Learning what a DUF3347 protein asks of a small binder

Our target is a DUF3347 domain-containing protein from Leeuwenhoekiella, and our binder is a 70-residue miniprotein.

Target sequence: MKKIVLSALVLAFLACGEQKSKQETVTVNQEATEQTKAEYPSAAREAEFENAEIAQIYDDYNLLKTALVNTNPQKAQAAASTLHESMQASELELGFTEAVQKISSEEDVNVQREYFEAVTAGVKALVEEYITSGTLYYQYCPMAFEGKGAYWISNEKEVFNPYFGDVMLHCGTVDAEIN

Starting binder, our first working design: DEYKEERKAFLKLLRIYYRKKKKKNKGSESVDEILLDFLRTKKKHFRKIFGDNEENDEEFDEVAEELLSE

Computed backbone of the complex, before any changes:
């Protein structure tokens, strides 16, 4: 019995995955899936922090943000799990732990984005307290959550929107600098 | 034009969001005020995808007028 025949079946599943992105355009493009696009990478962090635990928490937050920019719920789950571990290792009492845990178990990227708003609020307070040099960029999109608007933190001025991904990648501005 | 699809998505979502709010908030006269406040105060935050192009501003304004006339 040859396992090579089973490999051809796997390729058929990949083709089906690409077709799913086309049928969702009738409603709202927020759920559009990537069709083999290059990922948008994050710029390197310029900001430095008072201690390594805060730097690690922020870097893990940035991996989560980047996964949401790329509309990759599996990478967002993994990044949120890593972020949770870093938060636990820090021994700080952090008020956004539940939101991080919910992202780590959530499969729907748009529900992950809802919890990400609370994570951003907690990380903002943390980086504002512990930053010692460099700059972070507090960015804002007014269309997020049906016009309520939402924030995120970035290493760079250029806007790559984590709430819309490719649907409206450049929607937003730098609202403030954190330094 | 690298932002054309983002502008189309923006305008489509604006229609959906405003009309949904109007249905959900029946008996509330403030839905048009919410849209006007959004247009007056938030436009700067998405200028990159609309730019300083008169045709894009006209397209945006046409959608806004459509929604306010309903």
């Amino acid at each position: 019995m040859k396992k090579i025949v089973l490999s051809a079946l796997v390729l058929a599943f990949l083709a089906c995955g690409e077709q799913k992105s086309k049928q969702e355009t009738v409603t709202v493009n927020q759920e559009a899936t990537e069709q083999t696009k290059a990922e948008y990478p994050s710029a390197a962090r310029e900001a430095e922090f008072e201690n390594a635990e805060i730097a690690q928490i922020y870097d893990d937050y940035n991996l989560l943000k980047t996964a949401l920019v790329n509309t990759n719920p599996q990478k967002a789950q993994a990044a949120a799990s890593t972020l949770h571990e870093s938060m636990q290792a820090s021994e700080l009492e952090l008020g956004f732990t539940e939101a991080v845990q919910k992202i780590s178990s959530e499969e729907d990227v748009n529900v992950q984005r809802e919890y990400f708003e609370a994570v951003t609020a907690g990380v903002k307070a943390l980086v504002e307290e512990y930053i010692t040099s460099g700059t972070l960029y507090y960015q804002y999109c007014p269309m997020a959550f049906e016009g309520k608007g939402a924030y995120w933190i970035s290493n760079e001025k250029e806007v790559f929107n984590p709430y819309f991904g490719d649907v409206m990648l450049h929607c937003g501005t730098v609202d403030a600098e954190i330094n | 034009d690298e932002y054309k699809e983002e502008r189309k998505a923006f305008l489509k979502l604006l229609r959906i969001y405003y009309r949904k709010k109007k249905k959900k908030n029946k008996g509330s006269e403030s839905v048009d005020e919410i849209l006007l406040d959004f247009l007056r105060t938030k436009k700067k935050h998405f200028r990159k995808i609309f730019g300083d192009n008169e045709e894009n501003d006209e397209e945006f304004d046409e959608v806004a007028e459509e929604l306010l006339s309903e």

Every structure here is a computed model, and every change in binding was predicted, not measured.

The first mutant carries F10L/K48Y, one substitution on helix 1 and one on helix 2. The predicted verdict is strongly destabilizing for binding. In the working design, F10 packs against the target's M143 and M168, while K48 lies against the target's H170. With both replaced, the model offers no placement it trusts, so we cannot say which contacts survive. Leucine gives up the aromatic ring and tyrosine gives up a charge, and either loss might matter; the pair doesn't tell us which. The working design stays as it was.

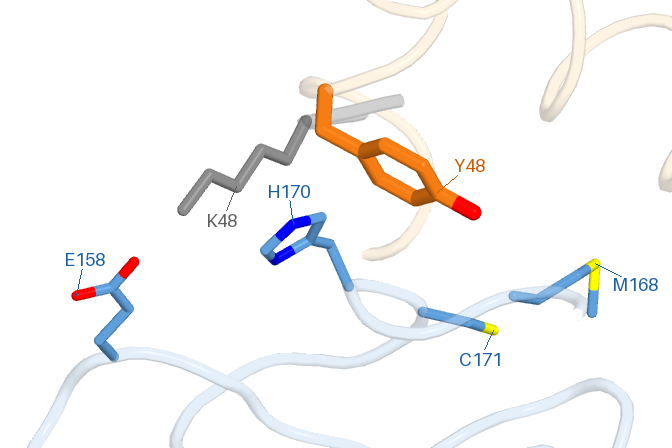
Close-up of K48Y, with the old side chain in gray, the new one in orange and the target's E158, M168, H170 and C171 in blue. Only one of the repeated predictions is pictured each time, with dashes for its possible hydrogen bonds; the text follows the consensus of the predictions, so the two can differ.

Next comes E6R/F38W, again one substitution on each of the first two helices. With it installed, the binder is predicted to prove roughly equivalent to the working design. E6 starts out busy: it packs along the target's M168, L169 and H170, and its side chain hydrogen-bonds to H170 and to the backbone of L169 and H170. R6 keeps only the packing on H170. F38 had packed on the target's P142 and M143, and W38 holds nothing steadily. But the binder shifts, and Y17 and K42 pick up hydrogen bonds to the backbone of M143 and P142. Those gains may offset the losses. An even result isn't carried forward.

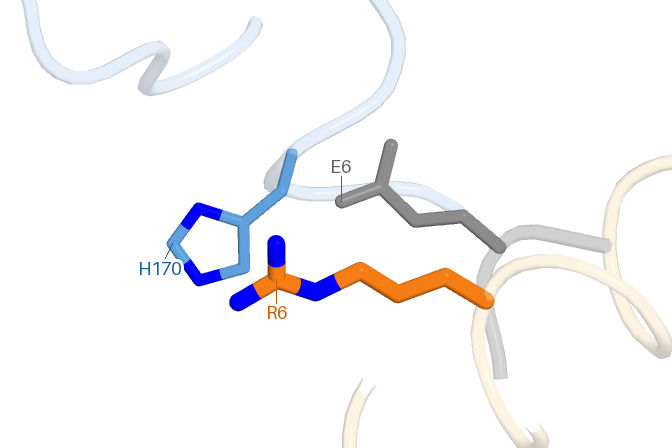
Close-up of E6R beside the target's H170, with the old binder laid onto the new pose.

Now K42H/H45D, both on helix 2. The binder bearing this pair is predicted to engage the target far less tightly than the working design does. K42 had packed on the target's P142. H45 had packed on Y140, P142 and T173, with a hydrogen bond to T173 and another, through its own backbone, to G172. In the mutant the binder sits differently: H42 meets M168 and C171, and D45 moves to M168, L169 and H170, hydrogen-bonding to the backbone of the last two. So new contacts do form, yet they apparently don't repay what histidine and lysine were doing. We keep K42 and H45.

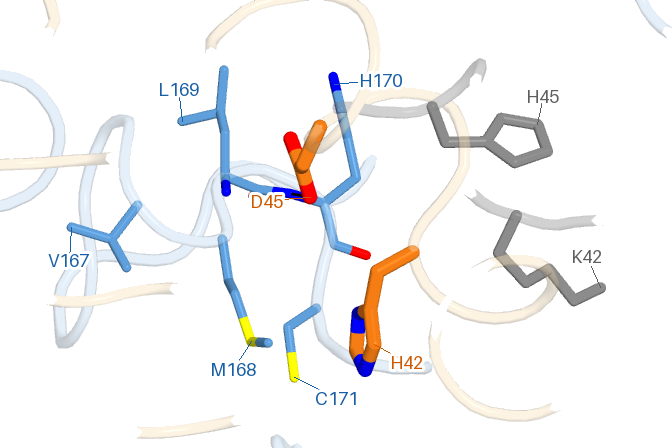
Close-up of K42H and H45D near the target's V167, M168, L169, H170 and C171, with the old binder laid onto the new pose.

The fourth mutant is F10A/F38R. Its interaction with the target is predicted to suffer, plainly though not drastically. A10 is too small to do more than graze the target's M143 and M168, where F10 had packed firmly. R38 finds no steady partner in place of P142 and M143. The pose shifts as well: A9 gains M168 and I49 gains P142, while H45 loses Y140 and its backbone hydrogen bond to G172. Lost side-chain bulk at position 10 is a likely contributor, but F38R came along with it, so the blame stays shared. The working design is unchanged.

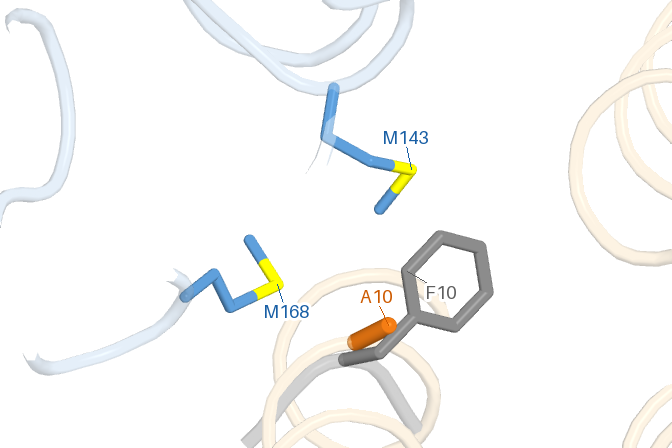
Close-up of F10A, with the target's M143 and M168.

Then K20E/I49Y. The model says this pair weakens the predicted interface badly. K20 forms a salt bridge with the target's E146, and I49 packs on the target's H170. The mutant yields no reliable pose. The simplest inference concerns charge: glutamate at position 20 would set acid against acid where there had been an attraction. The larger, more polar tyrosine at 49 could also be at fault, and nothing here separates the two. Neither substitution is kept.

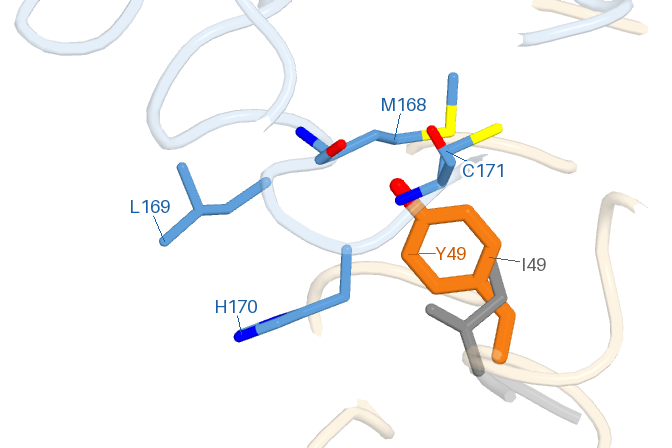
Close-up of I49Y near the target's M168, L169, H170 and C171, with the mutant laid onto the earlier design's pose.

Two neighbors on helix 2 change next, as K44Y/H45F. The predicted affinity, set against the working design, comes out far behind. K44 only grazes the target's T173, so there is little contact to lose there. H45 has much more at stake: packing on Y140, P142 and T173, plus its hydrogen bonds to T173 and G172. Phenylalanine keeps an aromatic ring but has no polar side-chain group to replace the histidine's, which may be part of the trouble. With no dependable pose, and with K44Y in the mix, that remains a guess. H45 stays.

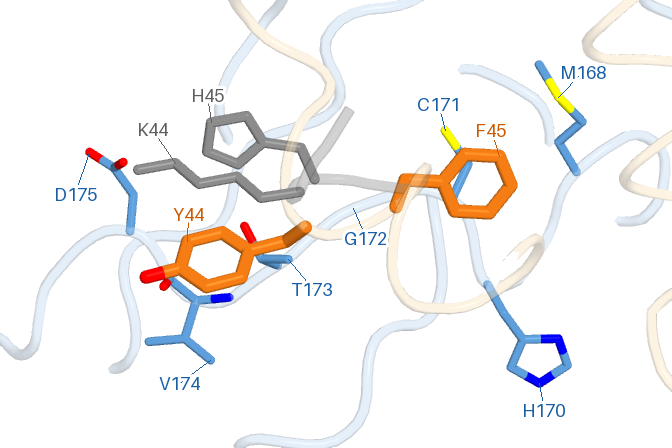
Close-up of K44Y and H45F near the target's M168, H170, C171, G172, T173, V174 and D175, with the mutant laid onto the earlier design's pose.

Back on helix 1, we try E6F/K20Y. The predicted verdict is destabilizing for binding, and by a wide margin. Both positions had polar work to do: E6 hydrogen-bonding around the target's L169 and H170, K20 pairing with the target's E146. Both substitutions remove a charge and bring in an aromatic ring, and the model can no longer place the binder with confidence. Losing those polar contacts is a reasonable suspicion, though we can't divide it between the two sites. The working design still has E6 and K20.

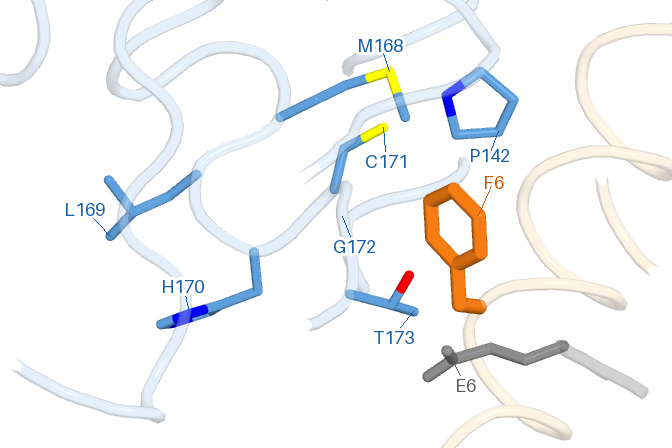
Close-up of E6F, with the target's P142, M168, L169, H170, C171, G172 and T173.

The next mutant, E59Q/E62K, leaves the first two helices alone and changes helix 3. With it installed, the binder is predicted to prove far superior. Yet neither position touches the target steadily, before or after. What changes is elsewhere: the pose shifts, A9 now packs on the target's M168, and Y17 and K42 gain hydrogen bonds to the backbone of M143 and P142. Meanwhile F38 lets go of P142 and M143, and K20 keeps its salt bridge to E146 but loses its packing. The substitutions make the binder less acidic, but the contacts don't explain so large a gain. Both are carried forward, and this becomes the working design.

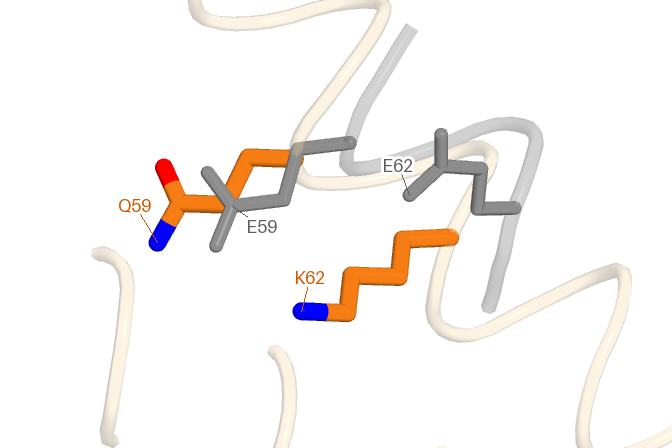
Close-up of E59Q and E62K, where no target residue is close enough to be drawn.

On that background we test K8R/L13I. The mutant is predicted to engage the target about as tightly as the working design does. K8 has no steady target contact, and neither does R8, which retains the positive charge. L13 packs on the target's F164; I13 keeps that and adds M143 and M168. The extra contacts bring no clear predicted benefit, perhaps because one aliphatic side chain has simply replaced another of similar size. The working design keeps K8 and L13.

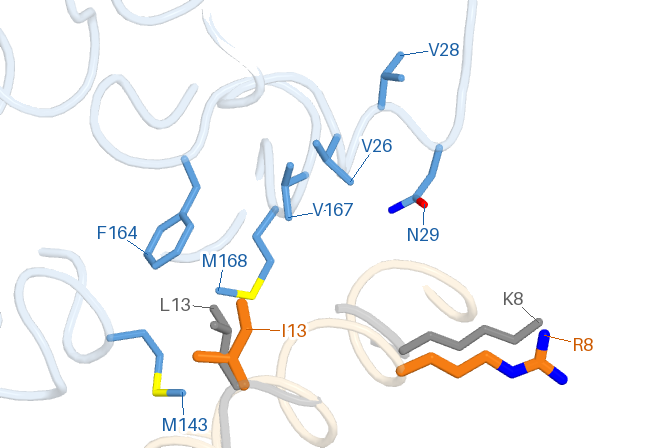
Close-up of K8R and L13I, with the target's V26, V28, N29, M143, F164, V167 and M168.

E2P/K12E comes next, at two positions with no steady target contact. The interaction is nonetheless predicted to suffer badly, and no trustworthy pose emerges. Since neither residue was holding the target, the contacts can't tell us why. Proline restricts the backbone and glutamate reverses a charge, so either might disturb the binder itself, but that is only a possibility. Both original residues remain.

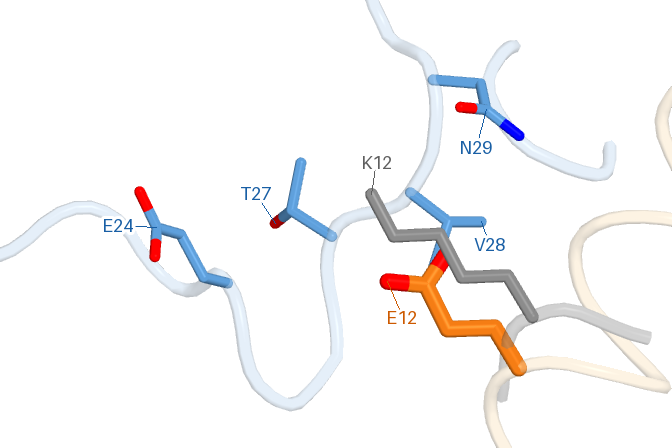
Close-up of K12E near the target's E24, T27, V28 and N29, with the mutant laid onto the earlier design's pose.

K42H/H45D returns, this time on the improved background. The model says it weakens the predicted interface, again by a large margin. K42 now does more than before: its side chain hydrogen-bonds to the backbone of the target's P142 and G147, and it packs on M143. H45 packs on P142. This time the mutant has no dependable pose at all. The pair has now failed on two backgrounds, which suggests a real preference for the original residues, though still not which one matters more. Both stay.

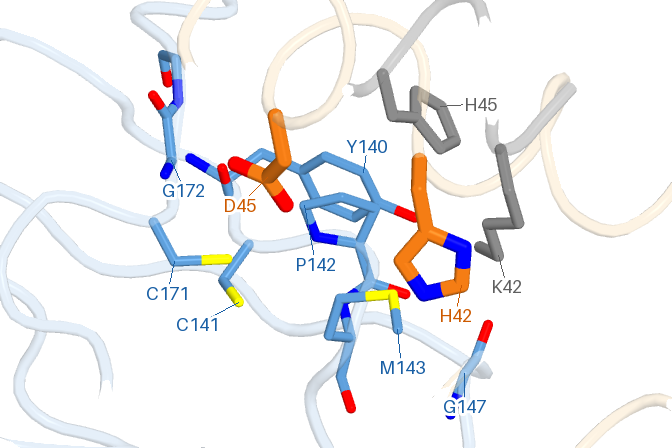
Close-up of K42H and H45D near the target's Y140, C141, P142, M143, G147, C171, G172 and T173, with the mutant laid onto the earlier design's pose.

K20E/I49Y gets its second hearing too. Its predicted affinity comes out far behind the working design's. K20 still has its salt bridge with the target's E146, and I49 now packs on P142, C171 and G172. Once more the mutant gives no firm pose. Charge reversal opposite E146 remains a sensible suspect, with the bulkier tyrosine at 49 an equally live one. We keep K20 and I49.

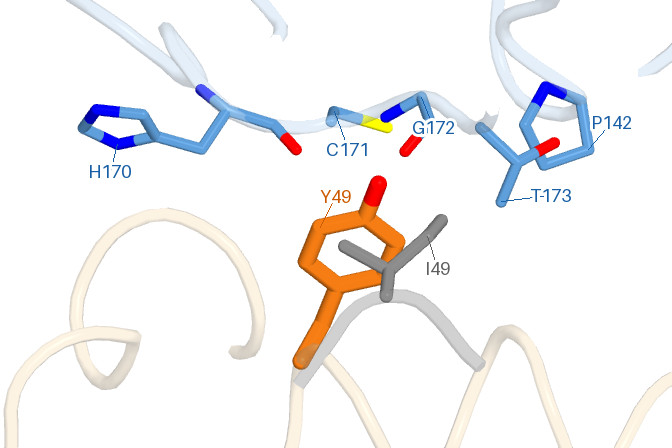
Close-up of I49Y near the target's P142, H170, C171, G172 and T173, with the mutant laid onto the earlier design's pose.

Next is F10L/K12E, both on helix 1. The predicted verdict is destabilizing for binding, a plain loss. Here the pose holds, and L10 still packs on the target's M143 and M168, just as F10 did. L13 even gains M168. Position 12 touches nothing steadily either way. So the contact list doesn't account for the drop. Leucine may fill the site less well than the larger aromatic ring, but K12E is present too and could share the blame. F10 and K12 are retained.

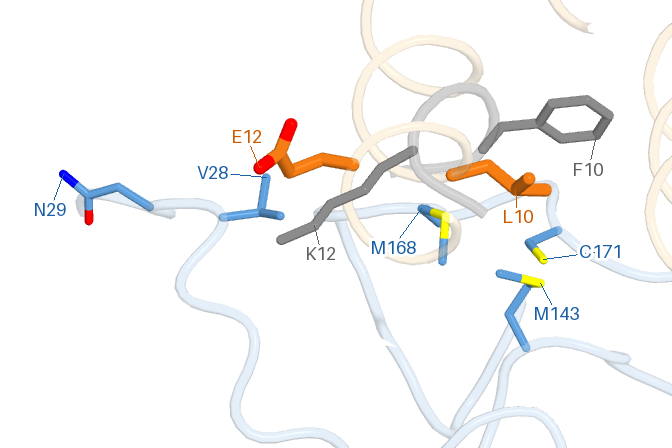
Close-up of F10L and K12E, with the target's V28, N29, M143, M168 and C171.

Now E6L/A9R. With it installed, the binder is predicted to prove far inferior. E6 has its hydrogen bonds around the target's L169 and H170, and A9 packs on M168. Leucine cannot make side-chain hydrogen bonds, and arginine puts a long, charged chain where a small one had fitted. Either could explain why no confident pose results. Neither is carried forward.

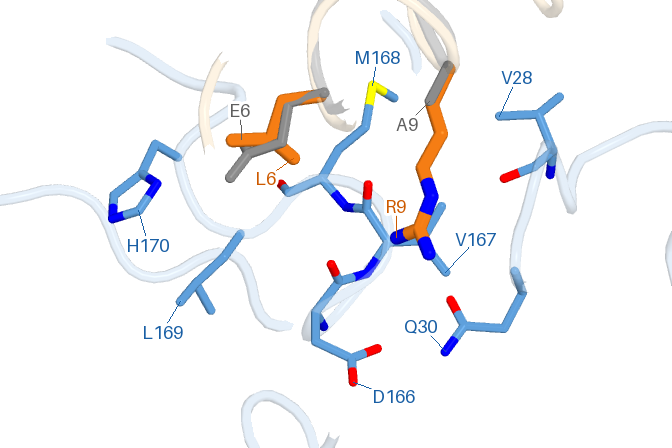
Close-up of E6L and A9R near the target's V28, Q30, D166, V167, M168, L169 and H170, with the mutant laid onto the earlier design's pose.

K8Q/L13I brings back the isoleucine with a different partner. This mutant is predicted to engage the target about as tightly as the working design does. Q8, like K8, makes no steady contact, and I13 again reaches the target's M143, F164 and M168. The charge at position 8 seems not to matter much here, and position 13 appears content with either aliphatic residue. An even result leaves the working design alone.

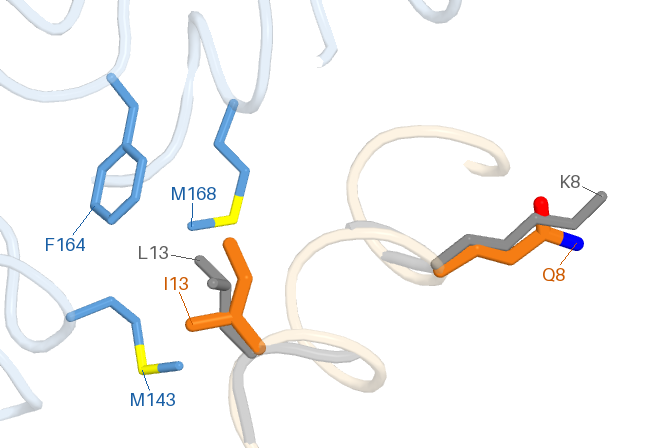
Close-up of K8Q and L13I near the target's M143, F164 and M168, with the old binder laid onto the new pose.

Then F10Y/T41I. The interaction with the target is predicted to benefit, clearly if not hugely. Y10 keeps F10's packing on M143 and M168 and extends it to the target's P142 and C171; H45 also regains Y140. Position 41 has no steady target contact before or after. Tyrosine keeps the ring and adds a polar group, so the broader packing is a plausible source of the gain, although T41I could contribute in ways the contacts don't show. Both substitutions join E59Q and E62K in the working design.

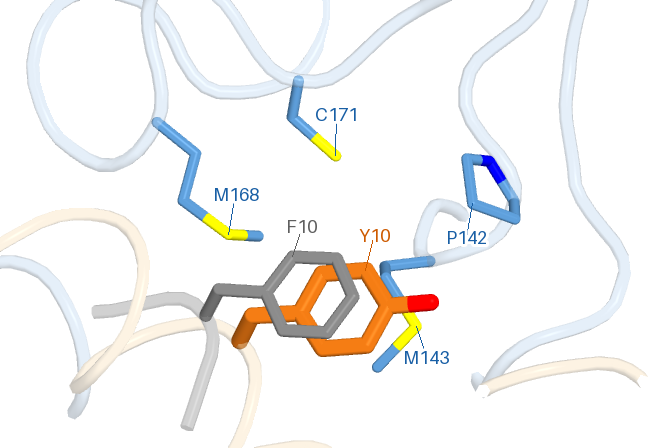
Close-up of F10Y, with the target's P142, M143, M168 and C171.

L14E/K42E follows. The model says it weakens the predicted interface severely. L14 only brushes the target's M143, while K42 hydrogen-bonds to the backbone of P142 and G147 and packs on M143. Glutamate reverses the charge at 42 and puts a charge on the greasy position 14. Either may be harmful, and without a reliable pose we can't apportion the loss. L14 and K42 stay.

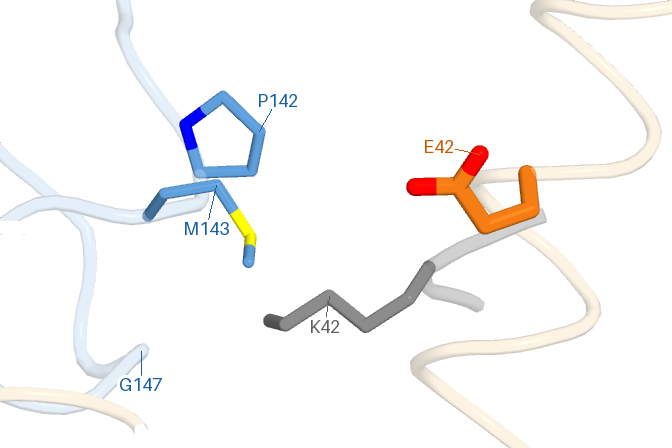
Close-up of K42E near the target's P142, M143 and G147, with the mutant laid onto the earlier design's pose.

That leaves the best design with four substitutions, F10Y, T41I, E59Q and E62K, and a predicted affinity far ahead of the starting binder's.

Final binder: DEYKEERKAYLKLLRIYYRKKKKKNKGSESVDEILLDFLRIKKKHFRKIFGDNEENDEQFDKVAEELLSE

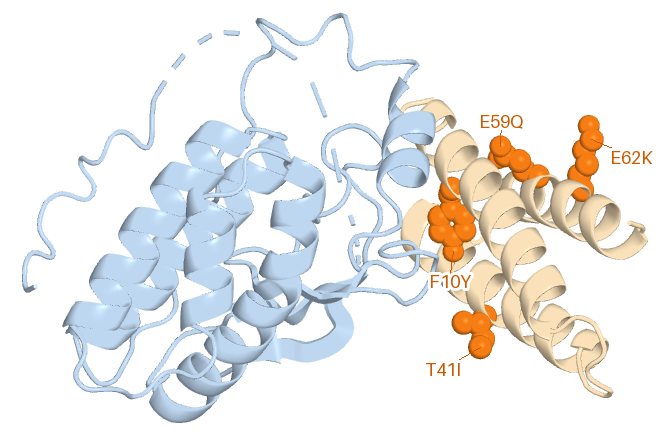
The whole final complex, with the target in pale blue, the binder in pale orange and the side chains that differ from the start as orange spheres.

So what does this target want from a binder? The predictions favor an aromatic residue at position 10, set against the target's P142, M143, M168 and C171. Tyrosine did best; alanine and leucine lost ground, though always with a partner substitution. They favor lysine at 42, reaching the backbone of P142 and G147, and histidine at 45, beside Y140 and P142. Every replacement tried at those two sites fell far behind, but never alone.

At position 20, keep a positive charge for the target's E146. At 49, keep isoleucine against P142, C171 and G172, remembering that its one replacement always traveled with K20E. Position 6 favors a polar side chain near L169 and H170: glutamate makes the most contacts, arginine held even alongside F38W, and the greasy replacements fell away in company. Position 9 looks best small, on the evidence of one paired mutant. Position 13 accepts leucine or isoleucine, and position 8 tolerates lysine, arginine or glutamine.

Avoid acid at 20, 42 and 45, and be wary of it at 12 and 14, where the evidence is mixed with other changes. Finally, look beyond the interface: the largest predicted gain came from making helix 3 less acidic at 59 and 62, where nothing touches the target and the reason remains open.